A phenylalanine near the start of the target's chain lends its aromatic ring to a largely helical site, where methionines and other nonpolar residues mix with charged ones. The target is a MarR family transcriptional regulator from Anaerofustis, and the binder is a three-helix miniprotein of 63 residues.

Target sequence: MSTVENLEFYFKRINDAMISYANNELKELDLTFSQMEVISFLIENKDKKIYQKDIERYFNLSHPTVIGLLKRLQTKELISINISSEDRRKRNIELTDKVFDIKEKMNCKMKEMEKYVRRFLDDDELTELERLLRIICENVIYNL

Starting binder: DDSDDANIFLANFSLNYTIERLKMSPEEAEKLRKALEEFKKLGPKAVIYFGLILFFLLIVASR

Predicted complex (target, then binder):
């Protein structure tokens, strides 16, 4: 019981620290988590034509909410909004090259966190962590 | 609500970063994406745990 309460405490502390770390980077980029979620969706679907309606359906957001998000991203030159030549009512959303700089900055920040945390674990501790993670993955994630 | 957005962002970002970092096959990546969707159904704590599992995998991979 007290051991379980201690684990939840540490998990929450680690998660809060990771959120704060990500939030500090997003504030430097003048982005919100919601804006970055839309960017991530576009990156994952870069090989498809994505319209505003696709974003509304995927995120279950209202039309005005999505317009506001897209306008802010467009102002920051992270996306372009193009009217479809096939149907002028459709607005195609495309990423700009500027998004790659943001992705690289976020990836660099994650890698810095990895290196920082790894300094506190020796090779034996890392080996034991790997063993425990394999058990969790094999019995929880892959059996879903 | 802002906490929920942040937790979802962290889990999705960690997932995509892990897929790229570990050079996962499309099949392996799809299994992880499905796992995240199942964890989302279990509630906010499950999303947090999923993200932390990914973070620990990255620590091991940084060897």
């Amino acid at each position: 019981m007290s051991t379980v309460e201690n684990l939840e405490f540490y998990f929450k502390r680690i998660n809060d620290a990771m959120i704060s770390y990500a939030n500090n980077e997003l504030k430097e980029l003048d982005l919100t988590f919601s804006q970055m979620e839309v960017i991530s969706f576009l990156i994952e679907n870069k090989d498809k034509k994505i319209y505003q309606k696709d974003i509304e359906r995927y995120f279950n957001l209202s039309h005005p909410t999505v317009i506001g998000l897209l306008k802010r991203l467009q102002t920051k030159e992270l996306i372009s909004i193009n009217i479809s030549s096939e149907d002028r009512r459709k607005r195609n959303i495309e990423l700009t090259d500027k998004v790659f700089d943001i992705k690289e900055k976020m990836n660099c920040k994650m890698k810095e966190m990895e290196k920082y945390v790894r300094r506190f674990l020796d090779d034996d501790e890392l080996t034991e962590l790997e063993r425990l993670l394999r058990i969790i993955c094999e019995n929880v994630i892959y059996n879903l | 609500d802002d906490s929920d957005d942040a937790n979802i962002f962290l889990a999705n970002f960690s997932l995509n970063y892990t897929i790229e970092r570990l050079k996962m096959s499309p099949e392996e990546a799809e299994k992880l994406r499905k796992a995240l969707e199942e964890f989302k159904k279990l509630g906010p704590k499950a999303v947090i745990y999923f993200g932390l599992i990914l973070f620990f995998l990255l620590i091991v991979a940084s060897r």

Every structure here, and every gain, loss or lack of change, is computed rather than measured. Each mutant carries substitutions in the binder and is compared with the running best, which it replaces only if predicted to be stronger.

## Mutant 1

What follows from Ala6 to Asn, Phe13 to Tyr and Lys34 to Gln? In helix 1, Ala6 touches target Ile19 and Phe33, and Phe13 touches target Met106 and Met110. Lys34, in helix 2, has no lasting partner.

Prediction: Binding is expected to be unchanged, so the starting design stays. Tyr13 adds hydrogen bonds to target Asn107, while Asn6 loses target Ile19 and binder Ser62 loses its bond to target Arg118. These effects may cancel.

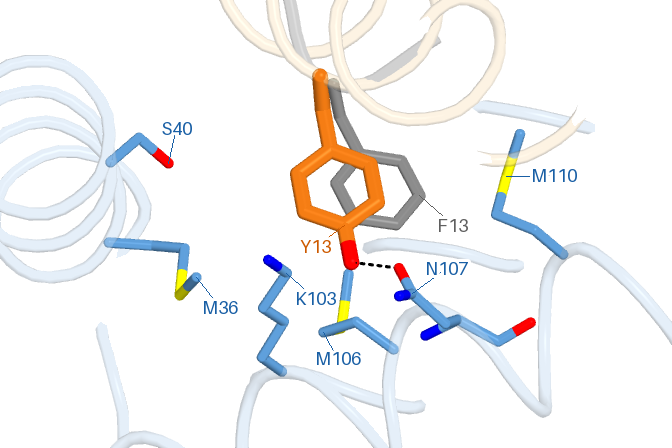
Phe13 to Tyr, with the old side chain gray, the new one orange, and target residues including Met106, Asn107 and Met110 blue. In every panel, a dashed line is a polar contact in that particular model; the description keeps to bonds found in a majority of the models.

## Mutant 2

Ile59, in helix 3, rests against target Glu114, Val117 and Arg118. How does Ile59 to Phe fare?

Prediction: This mutant is expected to be a weaker binder and is dropped. Phe59 keeps the first two contacts but trades packing against Arg118 for a backbone hydrogen bond, and binder Phe55 loses target Val117. The larger ring probably disturbs its neighbour's fit.

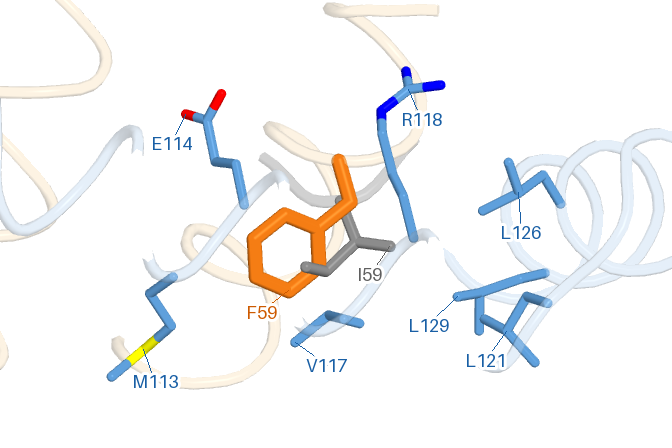
Ile59 to Phe beside target Glu114, Val117 and Arg118.

## Mutant 3

What comes of Asn7 to Ile, Leu32 to Val and Phe55 to Trp? Asn7 hydrogen-bonds to target Asn15, Leu32 has no stable target contact, and Phe55, in helix 3, lies against target Met18, Met113 and Val117.

Prediction: A much weaker binder is expected, and no reliable complex emerges. Crowding by tryptophan or the lost hydrogen bond could be responsible, but the effects cannot be separated.

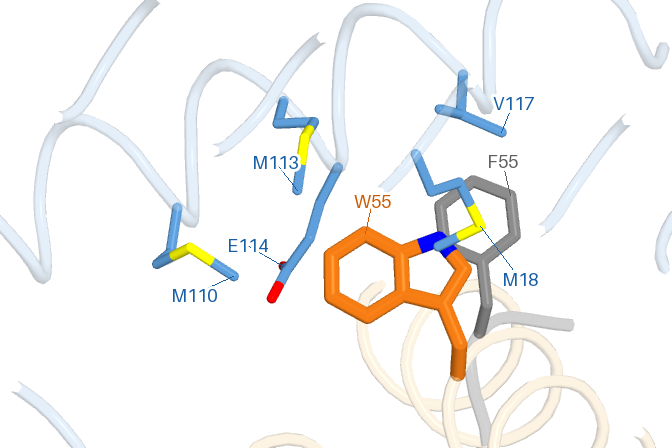
Phe55 to Trp among target Met18, Met113 and Val117.

## Mutant 4

Glu20, in helix 1, forms a salt bridge with target Lys103. What does Glu20 to Asp do?

Prediction: The mutant is expected to bind about as well and is not adopted. The shorter side chain no longer holds Lys103, which suggests that this bridge contributes little.

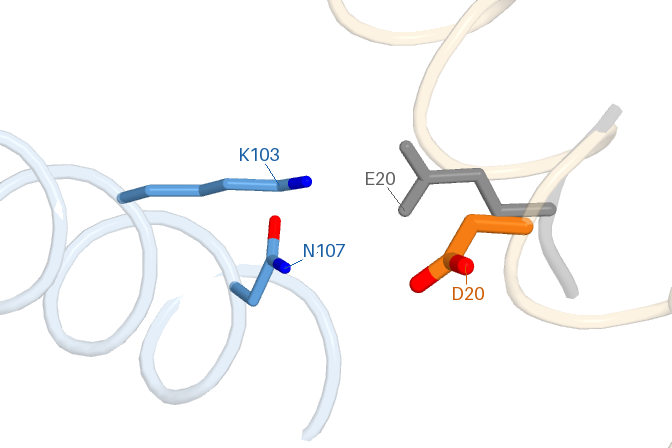
Glu20 to Asp near target Lys103 and Asn107.

## Mutant 5

Does Arg33 to Lys matter, given that this helix 2 arginine pairs with target Glu44?

Prediction: No real change in binding is expected, and Arg33 stays. Lysine keeps the charge but finds no steady partner, so this salt bridge also seems dispensable.

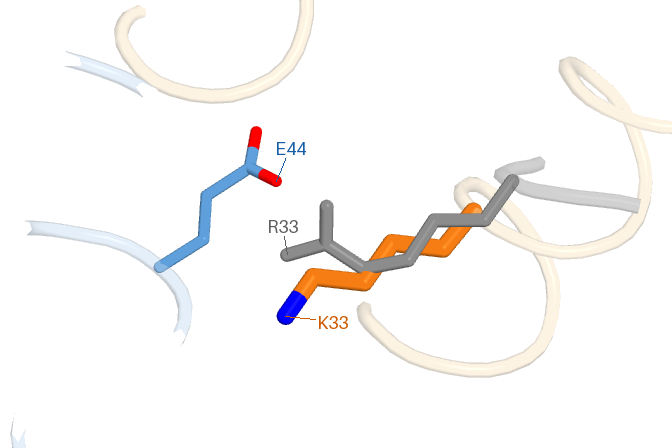
Arg33 to Lys with target Glu44.

## Mutant 6

Leu42, in helix 2, makes no consistent contact with the target. What is the effect of Leu42 to Lys?

Prediction: The mutant is expected to be a stronger binder and becomes the running best. Lys42 only grazes target Leu144, so the contacts do not explain the gain. A charged side chain may suit a solvent-facing position better than leucine.

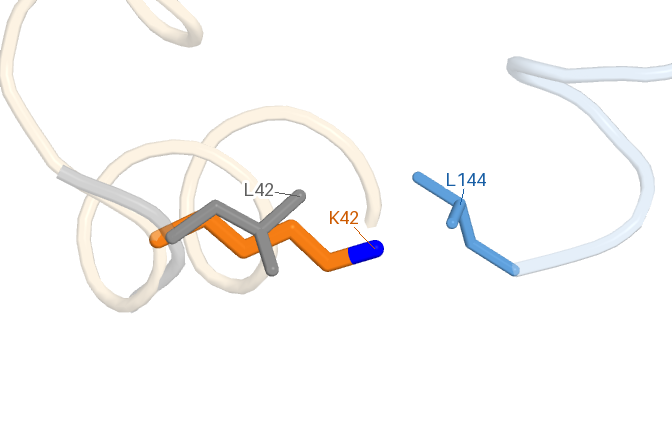
Leu42 to Lys near target Leu144.

## Mutant 7

What about Ile8 to Met, at a helix 1 position that just brushes target Glu37?

Prediction: An equally strong binder, more or less, is expected, so Ile8 remains. Methionine settles against Glu37, but binder Asp5 now lies near that same negative charge, and repulsion may offset the added packing.

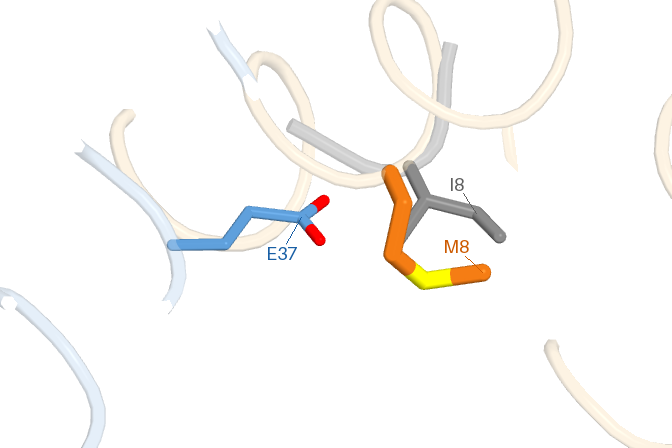
Ile8 to Met beside target Glu37.

## Mutant 8

How do Ala6 to Asp, Lys42 to Ser and Ile59 to Phe act together? Ala6 meets target Ile19 and Phe33, Lys42 skims target Leu144, and Ile59 meets target Glu114, Val117 and Arg118.

Prediction: The combination is expected to be a far weaker binder. It cannot be placed on the target with confidence. Phe59 was already unfavourable alone, and an aspartate beside nonpolar residues may add to the cost.

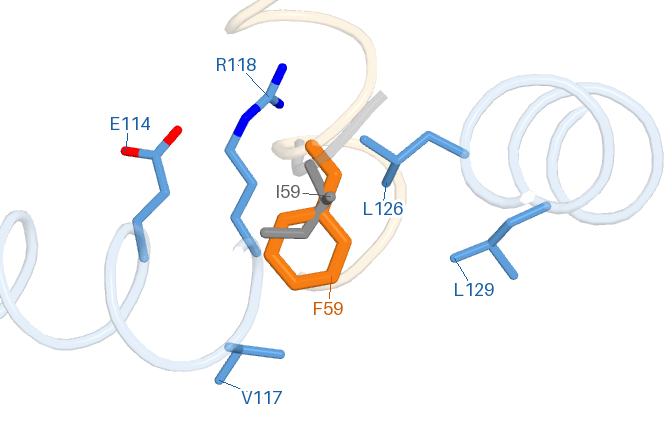
Ile59 to Phe with target Glu114, Val117, Arg118, Leu126 and Leu129.

## Mutant 9

In the running best, Phe55 reaches target Met18, Met110, Met113, Glu114 and Val117. What happens with Phe55 to Leu?

Prediction: This single substitution is expected to give a much weaker binder. Leucine retains only Met113, and binder Tyr17, Phe56 and Leu58 each lose a contact, although some packing appears elsewhere. The broad ring probably fills this methionine-rich patch in a way that leucine cannot.

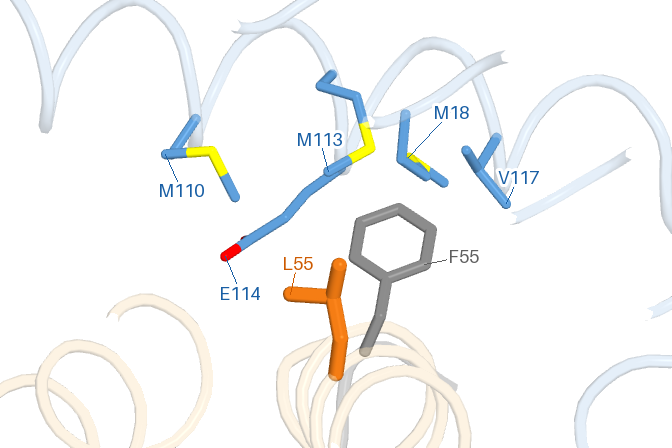
Phe55 to Leu among target Met18, Met110, Met113, Glu114 and Val117.

## Mutant 10

Where do Phe9 to Tyr, Leu58 to Lys and Ile59 to Asp lead? Phe9, in helix 1, contacts target Leu26, Phe33, Met36, Glu37 and Met106. Leu58 and Ile59 both lean on target Glu114, and Ile59 also on Val117 and Arg118.

Prediction: They are expected to make a far weaker binder, with no trustworthy bound structure. Charging two nonpolar positions in helix 3 is a plausible cause, though the new hydroxyl on Tyr9 may contribute.

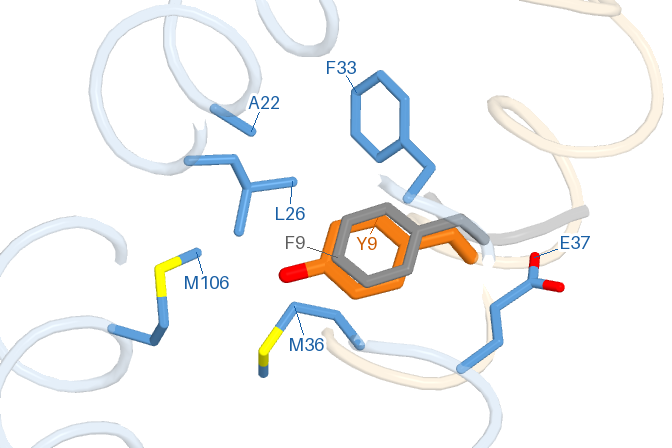
Phe9 to Tyr among target Leu26, Phe33, Met36, Glu37 and Met106.

## Mutant 11

What results from Lys42 to Leu, Tyr49 to Phe and Arg63 to Tyr? Lys42 grazes target Leu144, and Tyr49 touches target Phe11. The terminal Arg63 lies on target Leu126, hydrogen-bonds to Thr127 and forms a salt bridge with Glu130.

Prediction: A weaker binder is expected. Phe49 adds target Ile136, but Tyr63 exchanges all three of arginine's partners for target Arg118, and Leu42 has no steady contact. Undoing the favourable Lys42 and losing the terminal polar bonds may both count.

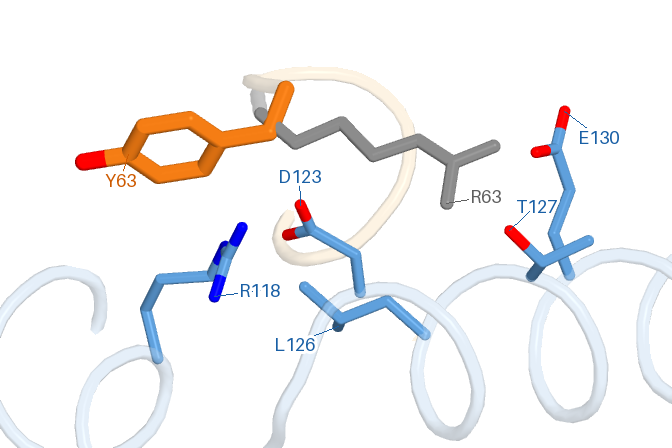
Arg63 to Tyr near target Arg118, Leu126, Thr127 and Glu130.

## Mutant 12

How does the design respond to Arg33 to Ile, Leu52 to Phe and Ile59 to Tyr? Arg33 now only brushes target Glu44. In helix 3, Leu52 sits against target Phe11, Ile14 and Asn15, and Ile59 against target Glu114, Val117 and Arg118.

Prediction: It is expected to become a much weaker binder, and its position on the target is uncertain. Two added rings may overcrowd the binding face of helix 3.

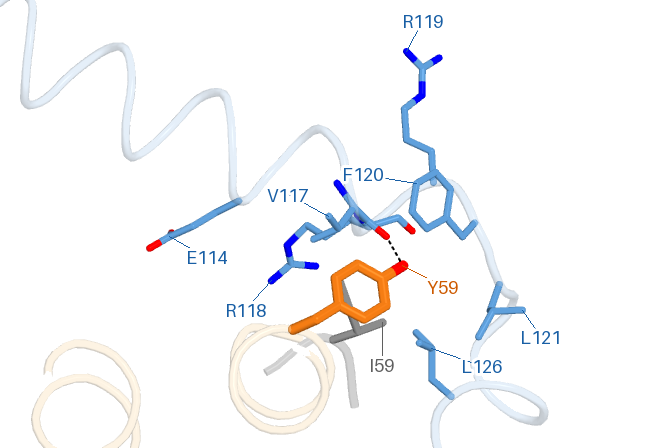
Ile59 to Tyr with target Glu114, Val117, Arg118 and their neighbours.

## Mutant 13

What does Ile59 to Phe do alone with Lys42 in place? Ile59 still touches target Glu114, Val117 and Arg118.

Prediction: Against this running best, the mutant is expected to be a far weaker binder. Phe59 again swaps packing against Arg118 for a backbone hydrogen bond. Despite gains elsewhere, binder Leu52, Phe55 and Leu58 lose target Ile14, Val117 and Glu114 respectively, suggesting that the ring unsettles much of helix 3.

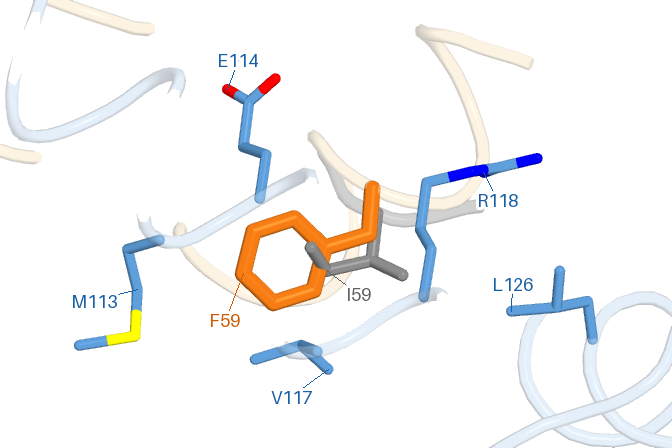
Ile59 to Phe beside target Met113, Glu114, Val117 and Arg118.

## Mutant 14

What is the outcome of Ser14 to Met, Lys42 to Leu and Phe55 to Asn? Ser14 lightly touches target Met110, Lys42 skims target Leu144, and Phe55 occupies the patch around target Met18, Met113 and Val117.

Prediction: The expectation is a much weaker binder, for which no dependable complex is found. A small polar asparagine probably cannot stand in for the ring, though the other substitutions may share the blame.

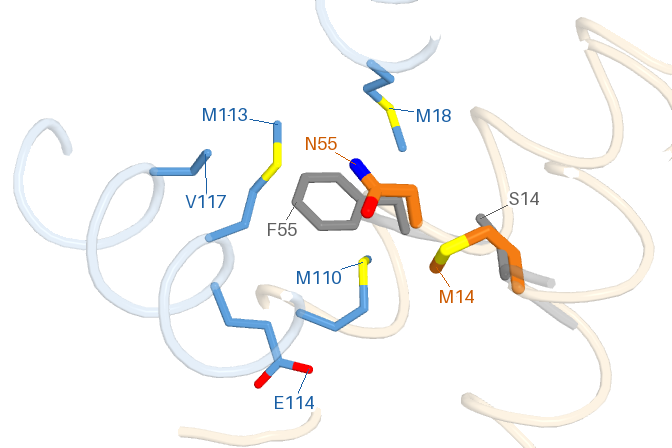
Phe55 to Asn and Ser14 to Met around target Met18, Met110, Met113 and Val117.

## Mutant 15

Leu10 touches target Met18 and Ile19, Glu20 pairs with target Lys103, and Leu58 leans on target Glu114. What do Leu10 to Tyr, Glu20 to Phe and Leu58 to Phe bring?

Prediction: This mutant is expected to be a far weaker binder. Its bound arrangement is too uncertain for contacts to explain why. The three new rings may together be too bulky.

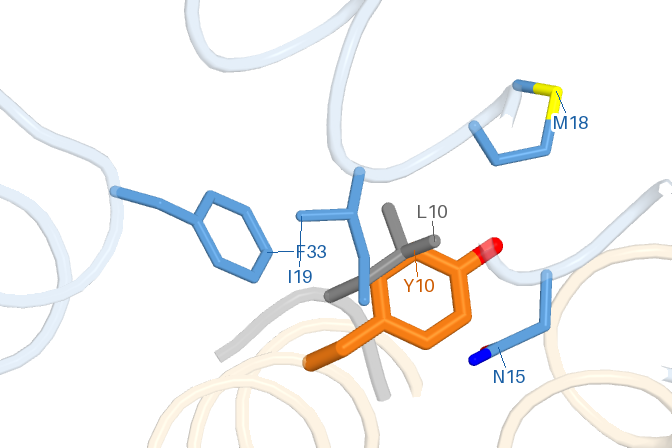
Leu10 to Tyr near target Asn15, Met18, Ile19 and Phe33.

## Mutant 16

How do Ser14 to Asp, Asn16 to His and Ile59 to Lys turn out? Ser14 brushes target Met110, Asn16 hydrogen-bonds to target Glu44, and Ile59 rests on target Glu114, Val117 and Arg118.

Prediction: A much weaker binder is expected, with no convincing placement on the target. Asp14 and Lys59 would bring charges near nonpolar side chains, where shedding their water is likely to be costly.

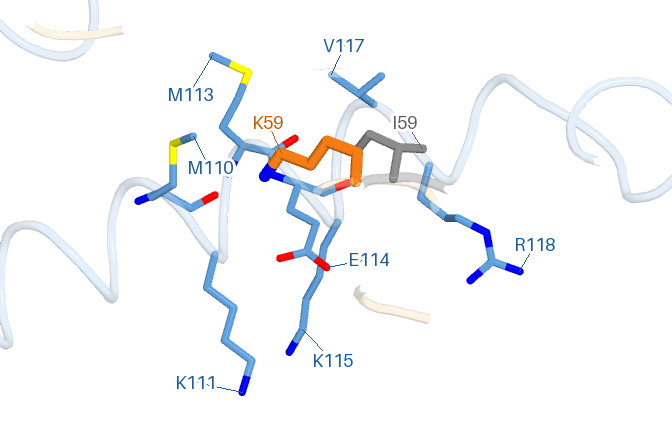
Ile59 to Lys, laid onto the earlier design's pose, with target Glu114, Val117 and Arg118.

## Mutant 17

What follows from Ala6 to Arg, Gly51 to Asn and Leu52 to Val? Ala6 touches target Ile19 and Phe33. In helix 3, Gly51 has no regular partner, and Leu52 meets target Phe11, Ile14 and Asn15.

Prediction: The mutant is expected to be a much stronger binder, and all three substitutions join Lys42 in the running best. Arg6 and Val52 keep their predecessors' partners, while Asn51 adds a hydrogen bond to target Asn15. Binder Phe39 and Ile48 gain target Val140 and Phe11 respectively, though binder Phe9 loses a backbone bond and Ile59 loses target Val117. The new hydrogen bond and a closer fit around the smaller valine may help, but no substitution can be credited alone.

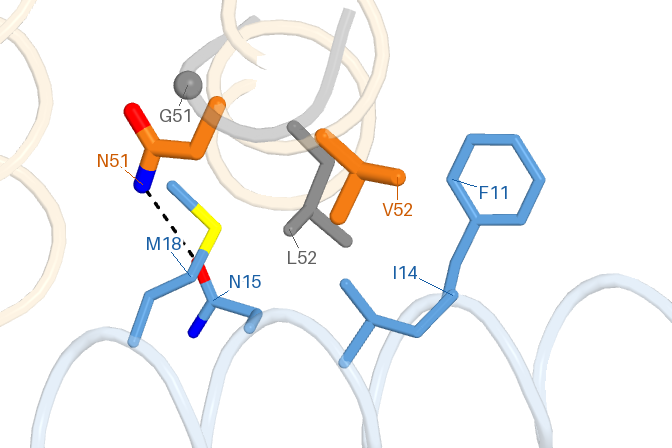
Leu52 to Val and Gly51 to Asn beside target Phe11, Ile14, Asn15 and Met18.

## Mutant 18

Phe56, in helix 3, contacts target Ile14, Leu129 and Leu133. How does Phe56 to Leu compare?

Prediction: Binding is expected to stay about level, and Phe56 is retained. Leucine loses Ile14 but holds both target leucines, so nonpolar packing seems to matter more here than an aromatic ring.

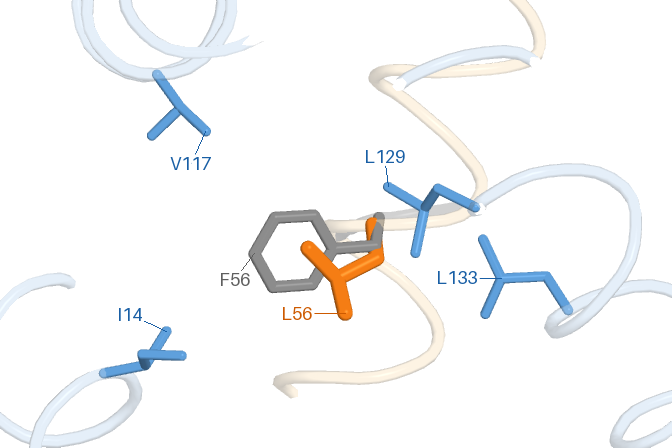
Phe56 to Leu among target Ile14, Val117, Leu129 and Leu133.

## Mutant 19

What happens in helix 1 with Leu10 to Tyr, Phe13 to Tyr and Arg21 to Gln? Leu10 touches target Met18 and Ile19, Phe13 touches target Met106 and Met110, and Arg21 forms a salt bridge with target Glu114.

Prediction: The result is expected to be a comparable binder and is not carried forward. Tyr10 adds target Ala22 and Met110, Tyr13 hydrogen-bonds to target Asn107, and Gln21 bonds to target Lys111. These gains may balance the lost salt bridge.

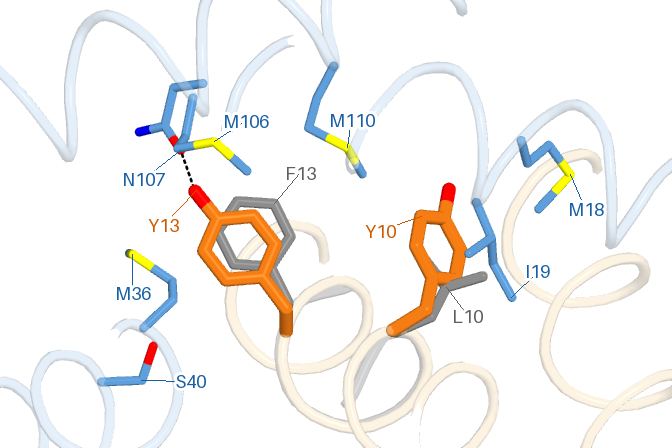
Phe13 to Tyr and Leu10 to Tyr with target Met18, Ile19, Met106, Asn107 and Met110.

## Which design is the overall best?

Mutant 17 is, and it is expected to be a much stronger binder than the starting design. It carries Ala6 to Arg, Leu42 to Lys, Gly51 to Asn and Leu52 to Val, and its interface is modelled with confidence.

Final binder: DDSDDRNIFLANFSLNYTIERLKMSPEEAEKLRKALEEFKKKGPKAVIYFNVILFFLLIVASR

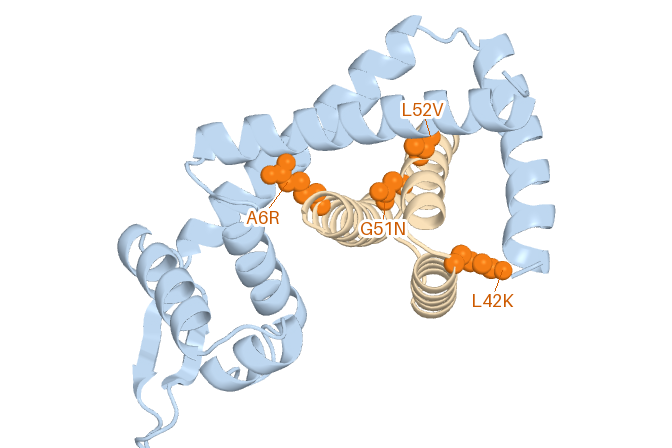
The whole final complex, with the target pale blue, the binder pale orange and the side chains that differ from the start as orange spheres.

## What does this target want from a binder?

The predictions favour a closely fitted nonpolar face on helix 3. Binder position 55 is best served by phenylalanine, against target Met18, Met113 and Val117, and position 59 by isoleucine, while position 56 accepts phenylalanine or leucine. Binder Ile48, Tyr49, Val52 and Ile53 surround target Phe11. On helix 1, Phe9, Leu10, Phe13 and Tyr17 supply a second strip of packing, with room for tyrosine at 13 and, in one combination, at 10.

Around this core, the predictions favour lysine at binder position 42, and Arg6, Asn51 and Val52 as a set, with binder Asn7 and Asn51 both hydrogen-bonding to target Asn15. The salt bridges from binder positions 20 and 33 appear optional.

The clearest things to avoid are leucine at position 55 and phenylalanine at 59, each predicted to weaken binding on its own. Tryptophan or asparagine at 55, tyrosine at 59 and charges at 58 or 59 also look unfavourable, although that evidence comes only from combined substitutions.